# An antibody Fv against a Ner winged helix-turn-helix protein

The starting design is an antibody Fv that sits across several helices and adjoining loop residues of a Ner winged helix-turn-helix DNA-binding domain-containing protein from Oceanospirillaceae.

Target: MSKTISAHSVQDDWSRQRVLFAVRDKGISFAELARRHGYQNPRTLYNVFYAPYPKAQKIIADFLEVNPEEIWPSRYQAGFAA

Starting design: VH: EVQLVESGGGLVQPKGSLKLSCATSGFNFSDGYMHWVRQAPGKDLEWVARILNKANNYATYYAASVKDRITISRDDSQSMLYLEMNSLRSEDTAMYYCVRSGKGSSGKYQIFWGQGTTLTVSS VL: EIQMTQTTSSLSASLGDRVTISCRASQDIYKFLNWYQQQPDGAVKLLIYYTNRLQSGVPSRFSGSGSGTDYSLTITNLEQEDIATYFCQQFFGSVYTFGGGTKLEIK

Here is the predicted structure of the unmutated complex.
């Protein structure tokens, strides 16, 4: 019997403010990170905070030099459902 | 096999200039972030500069101790990293390491170091 | 810039021992911390990334822990090849910084 219970809830994810702070501390604003990655409207990247958004999650995590499951653990548990 | 091979070190007079190179192979150079780290004789490791990848517009960051005297650059087509240093001072005497950070083929984050090249600034 | 402090500059231990090397950041670095091993000949390699992620090819007797400002590297069952200097390094800020290093010697 497979174990389908998530080990992480949304409570374990980084807050919006923590992500924005981490990006800023790396030397640029979140909006500038979005612009560098081709988003004409930087607000499109902010959608990562409201729903799973794998492309944005990867952009942010790569910039911070960590895996995206360190930032959004709740979003990387779905692969264990059988 | 992963390789990072620094070159271009040597003896230089104060206020002189030098360009270090790092030839790399065995990993996806264009996806990685590149760094220079130095270590003066008998001293601690000191991060000097980093340069991001194309997706991040090759953005650069420098330690305050070297800002305005040093330029980090990369050539993705040749898998090469460079450090151009001007107005050299005795405190720039160090072993200089080429360093790569980024995801490997396994998807896990990896950091690879070269063997280093020695720069000596003498009067 | 974020300062990293390793208060123990050198440490002497016996083969088979357990040692812990400490590292303190001047501010919260949110687990953005790596541990490096520098051999006596100068060669450097990553041991632990992001506080506690063991790098491929590194023996399981190495482990890392911590949060906030306080971090540690633990080595169990010390072996002769563990003679090295160990550096912590933060990668949270735009300017990366290293601790002063802890030189480990085997009696």
């Amino acid at each position: 019997m497979s174990k389908t219970i998530s080990a992480h809830s949304v409570q374990d994810d980084w807050s919006r403010q923590r992500v924005l702070f981490a990006v800023r501390d790396k030397g640029i604003s979140f909006a500038e990170l979005a612009r560098r990655h081709g988003y004409q409207n930087p607000r499109t990247l902010y959608n990562v905070f409201y729903a799973p958004y794998p492309k944005a999650q990867k952009i942010i995590a790569d910039f911070l030099e960590v895996n995206p499951e360190e930032i959004w653990p709740s979003r990387y548990q779905a692969g264990f459902a059988a | 096999e992963v390789q990072l091979v620094e070159s271009g070190g040597g003896l230089v007079q104060p206020k002189g200039s030098l360009k270090l190179s790092c030839a790399t192979s065995g990993f996806n150079f264009s996806d990685g972030y590149m760094h220079w780290v130095r270590q003066a004789p008998g001293k601690d490791l000191e991060w000097v500069a980093r340069i991001l990848n194309k997706a991040n517009n090759y953005a650069t960051y420098y330690a305050a101790s070297v800002k305005d005297r040093i330029t980090i650059s990369r050539d993705d087509s040749q898998s090469m990293l460079y450090l151009e240093m001007n107005s050299l001072r005795s405190e720039d005497t160090a072993m200089y390491y080429c360093v790569r950070s980024g995801k490997g083929s396994s998807g896990k984050y990896q950091i690879f170091w070269g063997q280093g090249t020695t720069l000596t600034v003498s009067s | 810039e974020i300062q990293m402090t390793q208060t123990t500059s050198s440490l002497s231990a016996s083969l088979g021992d357990r040692v812990t090397i400490s590292c303190r950041a001047s501010q919260d670095i949110y687990k953005f911390l790596n541990w490096y091993q520098q051999q006596p000949d100068g060669a450097v390699k990553l041991l632990i990334y992001y506080t506690n992620r063991l790098q491929s090819g590194v023996p399981s007797r190495f482990s890392g822990s911590g949060s906030g400002t306080d971090y540690s590297l633990t080595i169990t069952n010390l072996e002769q090849e563990d003679i090295a200097t160990y550096f912590c390094q933060q990668f949270f800020g735009s300017v990366y910084t290293f601790g002063g290093g802890t030189k480990l010697e085997i009696k």

Binder residues are labelled heavy or light and numbered sequentially along each chain; residues without a chain label belong to the target. Every structure here is a model, and every verdict on binding is a prediction drawn from the modelled interface, not a measurement.

At the centre, target Glu65 takes hydrogen bonds from heavy Ser101 and light Tyr96, while light CDR3 runs along Asp25 and Lys26. The heavy chain covers His37, Asp62 and Phe63. Light-chain aromatics lie against Trp14, Arg18, Phe21 and Val66, and light Arg53 pairs with Glu70. Each design is made from the best so far, called the parent.

## Lys26 and the stretch from Asp62 to Glu70

The first design, light Tyr96Asp, is a large predicted regression from the parent. The tyrosine hydrogen-bonds to both Lys26 and Glu65, and the variant cannot be placed reliably. Aspartate is probably too short to bridge them, and it brings a negative charge toward Glu65.

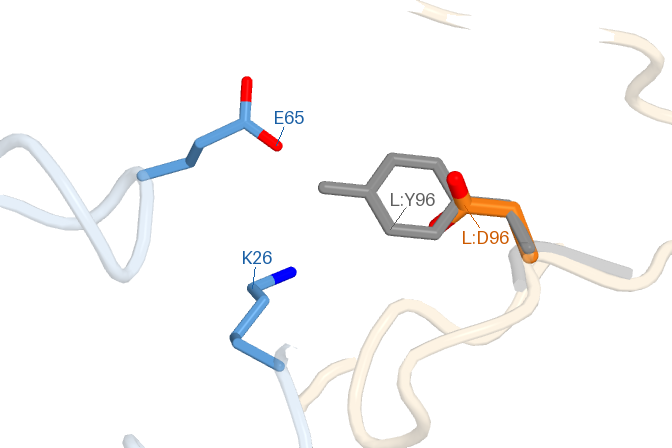
Light Tyr96Asp laid onto the parent's pose, with the old side chain gray, the new one orange, and target Lys26 and Glu65 blue. Dashes in these pictures mark polar contacts in a single prediction; the text goes by what most predictions agree on, which may be fewer bonds.

Following heavy Leu52Arg, the complex shows severely impaired predicted binding. The leucine rests against Phe63. No trustworthy pose emerges for arginine, but a long, charged side chain seems a poor match for that hydrophobic contact.

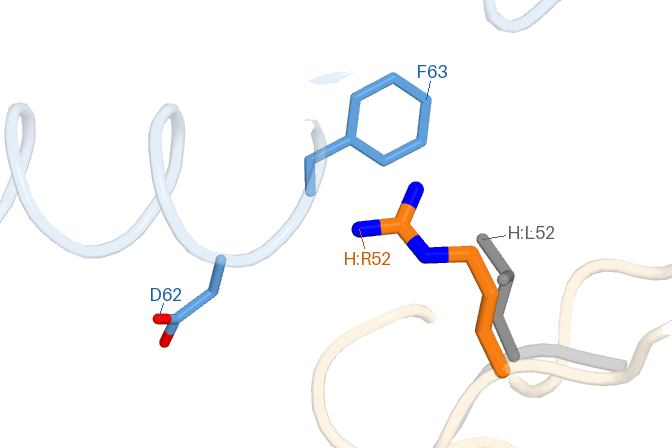
Heavy Leu52Arg overlaid on the parent's pose, beside target Asp62 and Phe63.

The heavy Lys103Arg substitution helps predicted binding, and this design becomes the parent. Arginine keeps the salt bridge to Asp62 and remains near the like charge of Lys58, but adds hydrogen bonds to Asn67 and the Val66 backbone. Heavy Tyr109 also gains a hydrogen bond to Glu65. The broad guanidinium group can serve more partners than lysine's amine, which likely explains the gain.

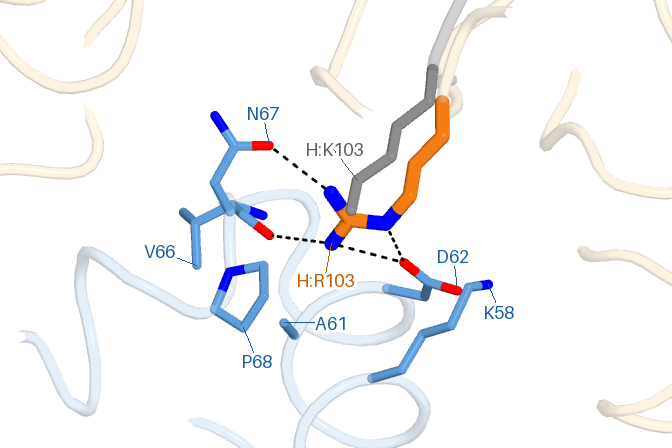
Heavy Lys103Arg among target Lys58, Asp62, Val66 and Asn67.

Light Arg53Lys does essentially nothing to predicted binding, so the parent stays. Either residue forms the salt bridge with Glu70, suggesting that here the positive charge is sufficient.

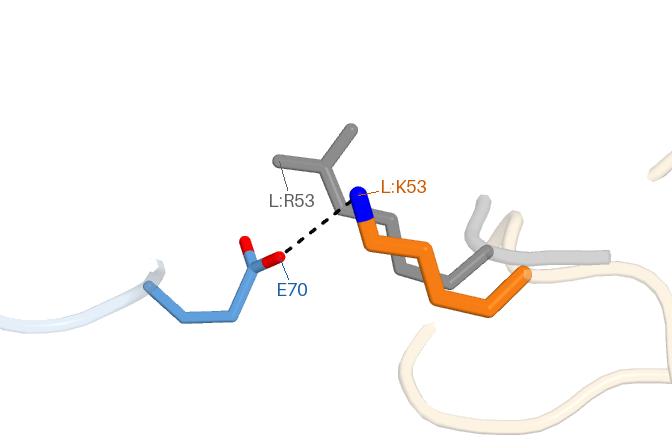
Light Arg53Lys beside target Glu70.

With light Phe91His, the computed result is a regression from the parent. The backbone hydrogen bond to Lys26 and the contact with Glu65 survive, but packing against Val66 goes. The smaller, more polar ring presumably covers the valine less well.

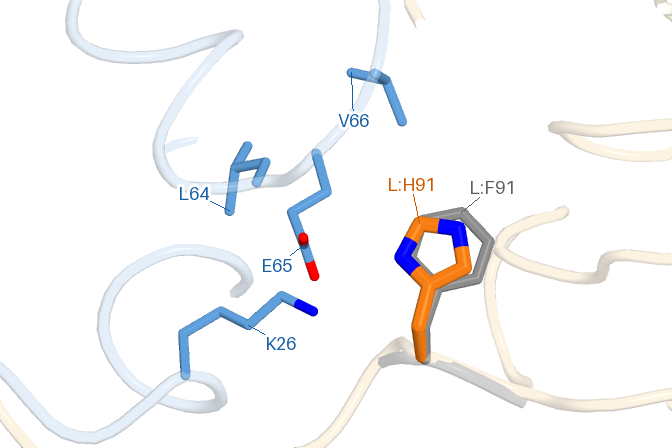
Light Phe91His with target Lys26, Leu64, Glu65 and Val66.

## The flanks at His37, Phe63 and Val66

Following heavy Ala55Ser, light Tyr50Ile and light Gly93Asn together, predicted binding is impaired. The serine settles against His37, the isoleucine keeps the tyrosine's contacts with Val66 and Glu70, and the asparagine, like the glycine, only grazes Asp25 and Lys26. However, heavy Asn56 loses its hydrogen bond to His37, and light Phe92 leaves Ala22. The cost may lie in these disturbed neighbours, though no single substitution can be blamed.

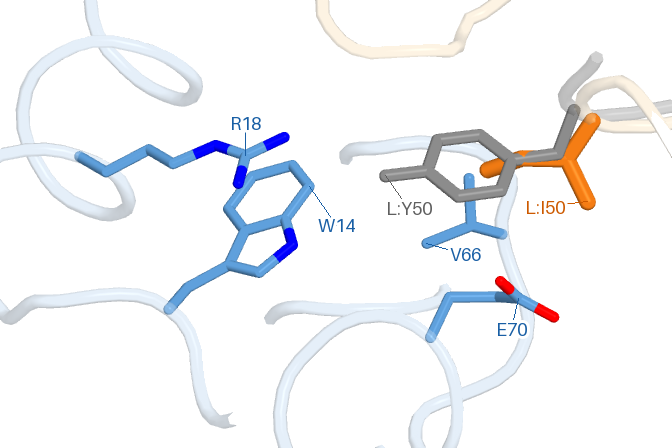
Light Tyr50Ile with target Trp14, Arg18, Val66 and Glu70.

Combining heavy Tyr33Asp, Leu52Gly and Ser101Leu badly hurts predicted binding, leaving no dependable pose. In the parent, the tyrosine bonds to the Asp62 backbone and lies over Asp62, Phe63 and Glu65, the leucine meets Phe63, and the serine bonds to Glu65. Together the substitutions probably uncover Phe63, deprive Glu65 of a donor and put an acid beside acids.

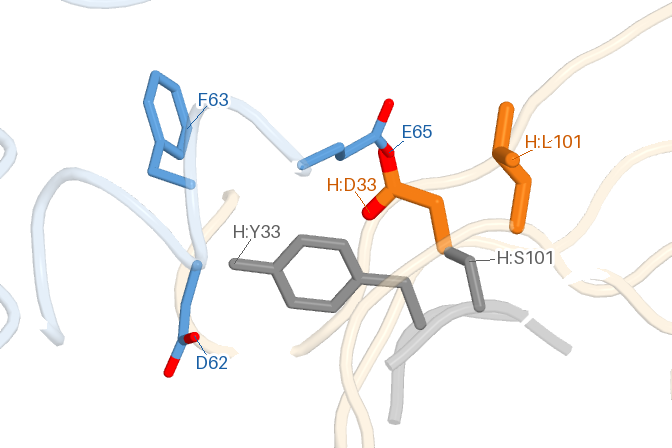
Heavy Tyr33Asp and Ser101Leu with target Asp62, Phe63 and Glu65.

What heavy Asn56Lys does to predicted binding is reduce it sharply. The asparagine hydrogen-bonds to His37, whereas the variant's placement is uncertain. Lysine may be too long to reproduce that bond, and its charge may be unwelcome near Arg36.

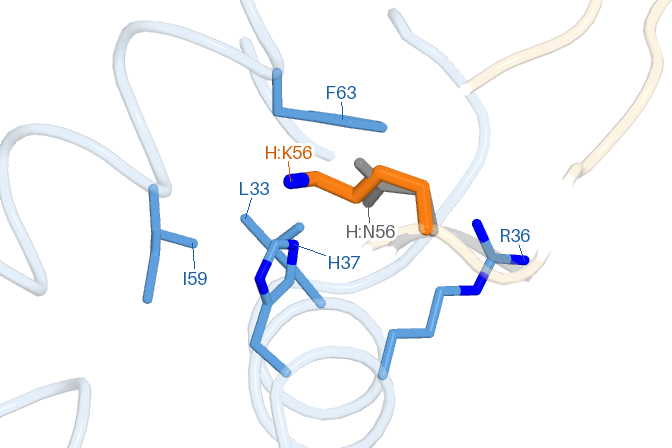
Heavy Asn56Lys laid onto the parent's pose, near target Leu33, Arg36, His37 and Phe63.

The design carrying heavy Leu52Trp, light Phe32Ile and light Tyr50Asp is computed to fall far below the parent. The original residues touch Phe63, Trp14, Val66 and Glu70, and the new contacts cannot be read with confidence. Crowding by tryptophan, loss of the ring beside Trp14 and repulsion between aspartate and Glu70 are all plausible, but cannot be separated.

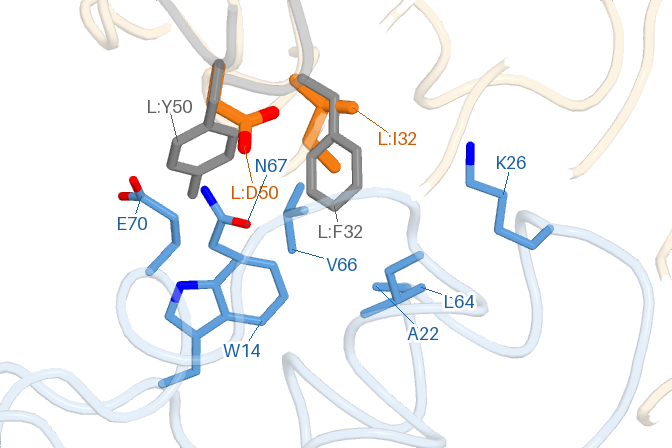
Light Tyr50Asp and Phe32Ile overlaid on the parent's pose, with target Trp14, Leu64, Val66 and Glu70.

## The Asp25 helix and the His37 patch

Following light Phe92Leu, the complex shows improved predicted binding, and the substitution is carried forward. Phenylalanine lies against Phe21, Ala22 and Asp25; leucine keeps only Asp25, and light Tyr30 also loses Phe21. The contacts do not explain this gain.

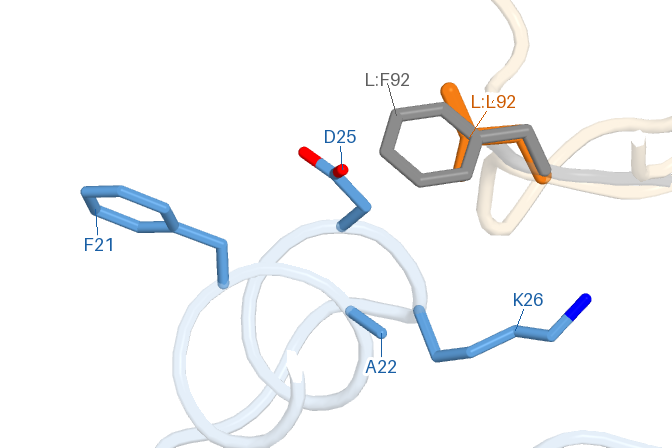
Light Phe92Leu beside target Phe21, Ala22, Asp25 and Lys26.

Heavy Asn56Phe hurts predicted binding. It trades the hydrogen bond to His37 for packing against Leu33, His37 and Phe63 and a backbone hydrogen bond to Arg36. Elsewhere, heavy Arg50 gains a bond to the Lys26 backbone, while heavy Tyr33 loses Phe63 and light Leu92 loses Asp25. Taken with the lysine result, this suggests that a compact polar residue fits here better than a large one.

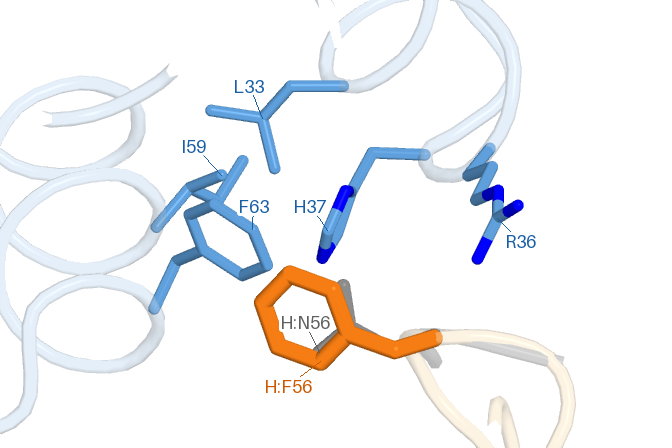
Heavy Asn56Phe among target Leu33, Arg36, His37 and Phe63.

## Around Asp62, Phe63 and Glu65

The joint effect of heavy Tyr33Phe, heavy Arg103Glu and light Phe91His is to reduce predicted binding. The phenylalanine keeps its packing but cannot bond to the Asp62 backbone. The glutamate pairs with Lys58, giving up Asp62, Val66 and Asn67. The histidine, already unfavourable alone, again loses Val66, and light Leu92 leaves Asp25. New hydrogen bonds from light Tyr30, Tyr49 and Tyr50 to target Arg18, Glu70 and Trp14, respectively, evidently do not compensate.

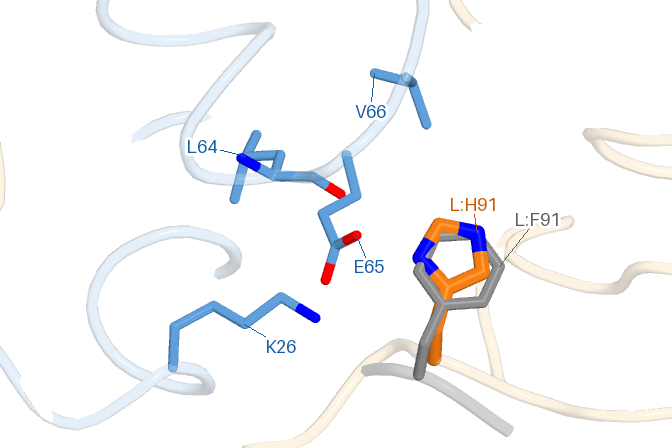
Light Phe91His against target Lys26, Leu64, Glu65 and Val66.

Heavy Arg103Lys, heavy Ser105Thr and light Tyr96Phe together give a large predicted regression. The lysine only brushes Asp62, Asn67 and Pro68, and heavy position 105 has no steady partner before or after. Without its hydroxyl, light residue 96 loses the hydrogen bonds to Lys26 and Glu65. Heavy Tyr33 also comes away from Asp62 and Phe63, and heavy Lys108 loses a salt bridge with Glu69. Weakening both CDR3 loops at once may loosen the whole centre.

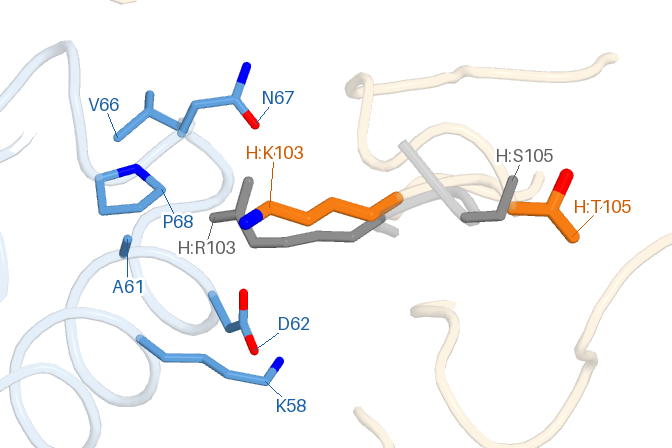
Heavy Arg103Lys and Ser105Thr with target Lys58, Asp62, Val66, Asn67 and Pro68.

Following heavy Leu52Val, modelled binding is impaired. The shorter valine no longer holds Phe63, and heavy Tyr33 loses its packing against Asp62. Hydrophobicity alone seems insufficient: leucine's reach and shape appear to matter too.

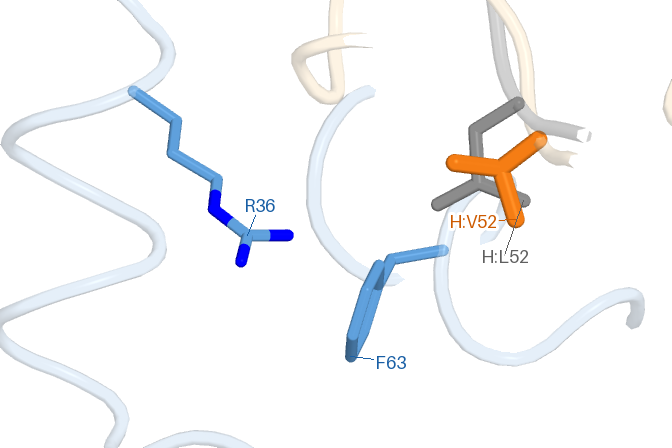
Heavy Leu52Val near target Arg36 and Phe63.

The combination of heavy Ser105Asn, light Phe91Glu and light Tyr96Phe greatly hurts predicted binding, and no convincing pose results. The serine has no stable contact to lose. The light-chain substitutions are likelier causes, since they replace the ring over Glu65 and Val66 with an acid and remove the hydroxyl linking Lys26 and Glu65.

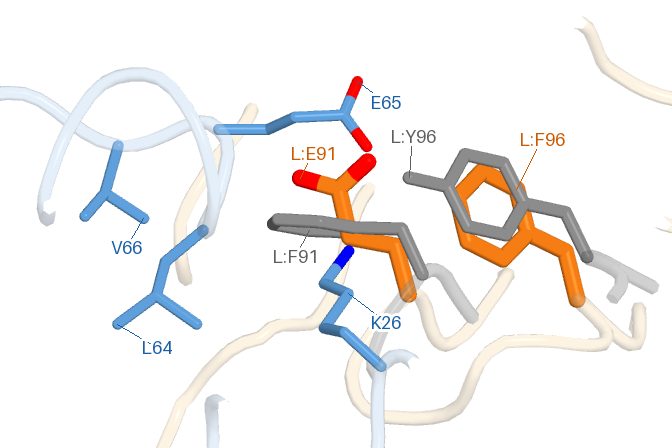
Light Phe91Glu and Tyr96Phe with target Lys26, Leu64, Glu65 and Val66.

## The Arg36 rim and the Val66 surface

Heavy Ala59Pro leaves predicted binding essentially unchanged and is not kept. Both residues merely skim Arg36, consistent with a tolerant edge position. The salt bridge from heavy Lys108 to Glu69 disappears without evident cost.

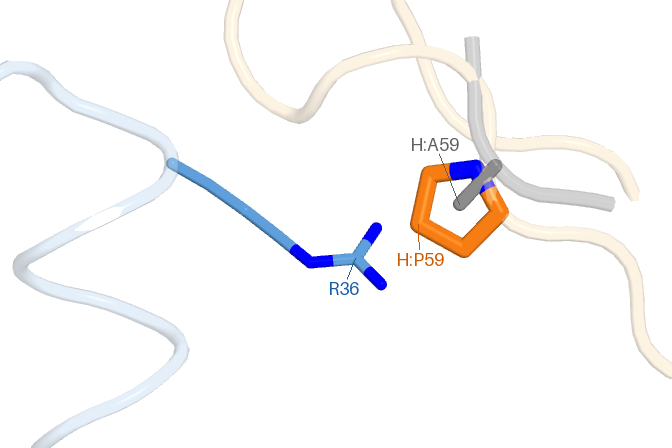
Heavy Ala59Pro beside target Arg36.

The design with heavy Tyr33Phe, Asn57Trp and Tyr109Met is a predicted improvement and becomes the parent. The phenylalanine gives up the hydrogen bond to the Asp62 backbone but still covers Asp62, Phe63 and Glu65. The tryptophan lies against Arg36, which asparagine hardly reaches. The methionine loses the tyrosine's hydrogen bond to Glu65, keeps the packing there and the backbone bond to Asn67, and adds contact with Val66. An indole suits an arginine, and flexible methionine suits a valine, so better packing may outweigh the lost bonds, although no substitution is tested alone.

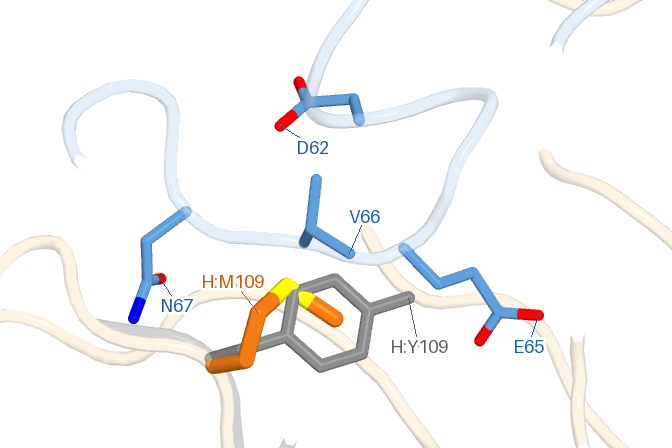
Heavy Tyr109Met with target Asp62, Glu65, Val66 and Asn67.

Following light Phe32Leu, predicted binding is about the same, and the parent stays. Leucine keeps Trp14 but loses Val66, and heavy Arg103 loses its bond to Asn67. New hydrogen bonds from light Tyr30 to Arg18 and from light Tyr50 to Trp14 may offset those losses.

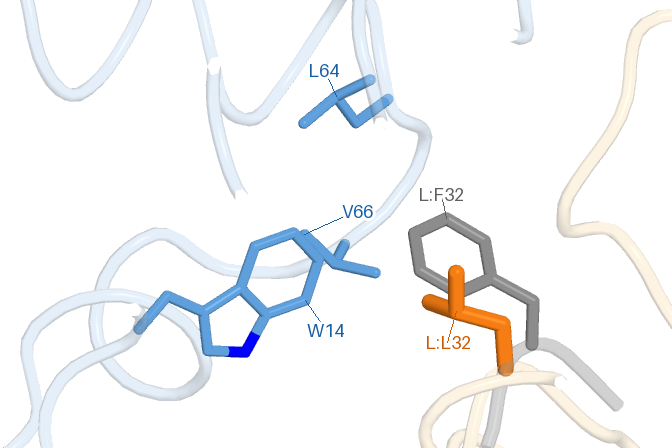
Light Phe32Leu with target Trp14, Leu64 and Val66.

## The whole interface

The best design carries heavy Tyr33Phe, Asn57Trp, Lys103Arg and Tyr109Met, together with light Phe92Leu. Its predicted binding is far better than the starting design's, and its interface is modelled with confidence.

Final design: VH: EVQLVESGGGLVQPKGSLKLSCATSGFNFSDGFMHWVRQAPGKDLEWVARILNKANWYATYYAASVKDRITISRDDSQSMLYLEMNSLRSEDTAMYYCVRSGRGSSGKMQIFWGQGTTLTVSS VL: EIQMTQTTSSLSASLGDRVTISCRASQDIYKFLNWYQQQPDGAVKLLIYYTNRLQSGVPSRFSGSGSGTDYSLTITNLEQEDIATYFCQQFLGSVYTFGGGTKLEIK

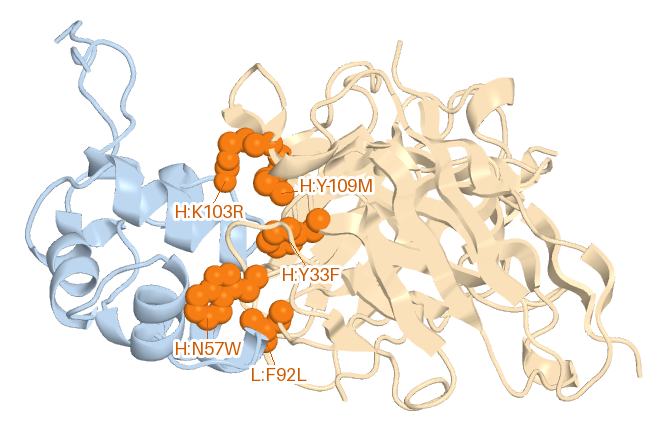
The final complex, with the target pale blue, the binder pale orange, and side chains that differ from the start as orange spheres.

The predictions favour a polar centre surrounded by well-fitted hydrophobic side chains. Light Tyr96 bridges Lys26 and Glu65, supported by heavy Ser101. Arginine is preferred at heavy 103, where it reaches Asp62, Val66 and Asn67, whereas either arginine or lysine at light 53 serves Glu70.

Around that centre, they favour leucine at heavy 52 against Phe63, asparagine at heavy 56 against His37, and phenylalanine at light 91 over Glu65 and Val66. Leucine is preferred at light 92 and tolerated at light 32. Heavy Phe33, Trp57 and Met109 are supported as a set.

They argue against acids facing Asp62, Glu65 or Glu70 and against removing the light Tyr96 hydroxyl, though much of that evidence comes from combined substitutions. They also disfavour shortening or charging heavy 52, and enlarging heavy 56, even when the larger side chain touches more of the target.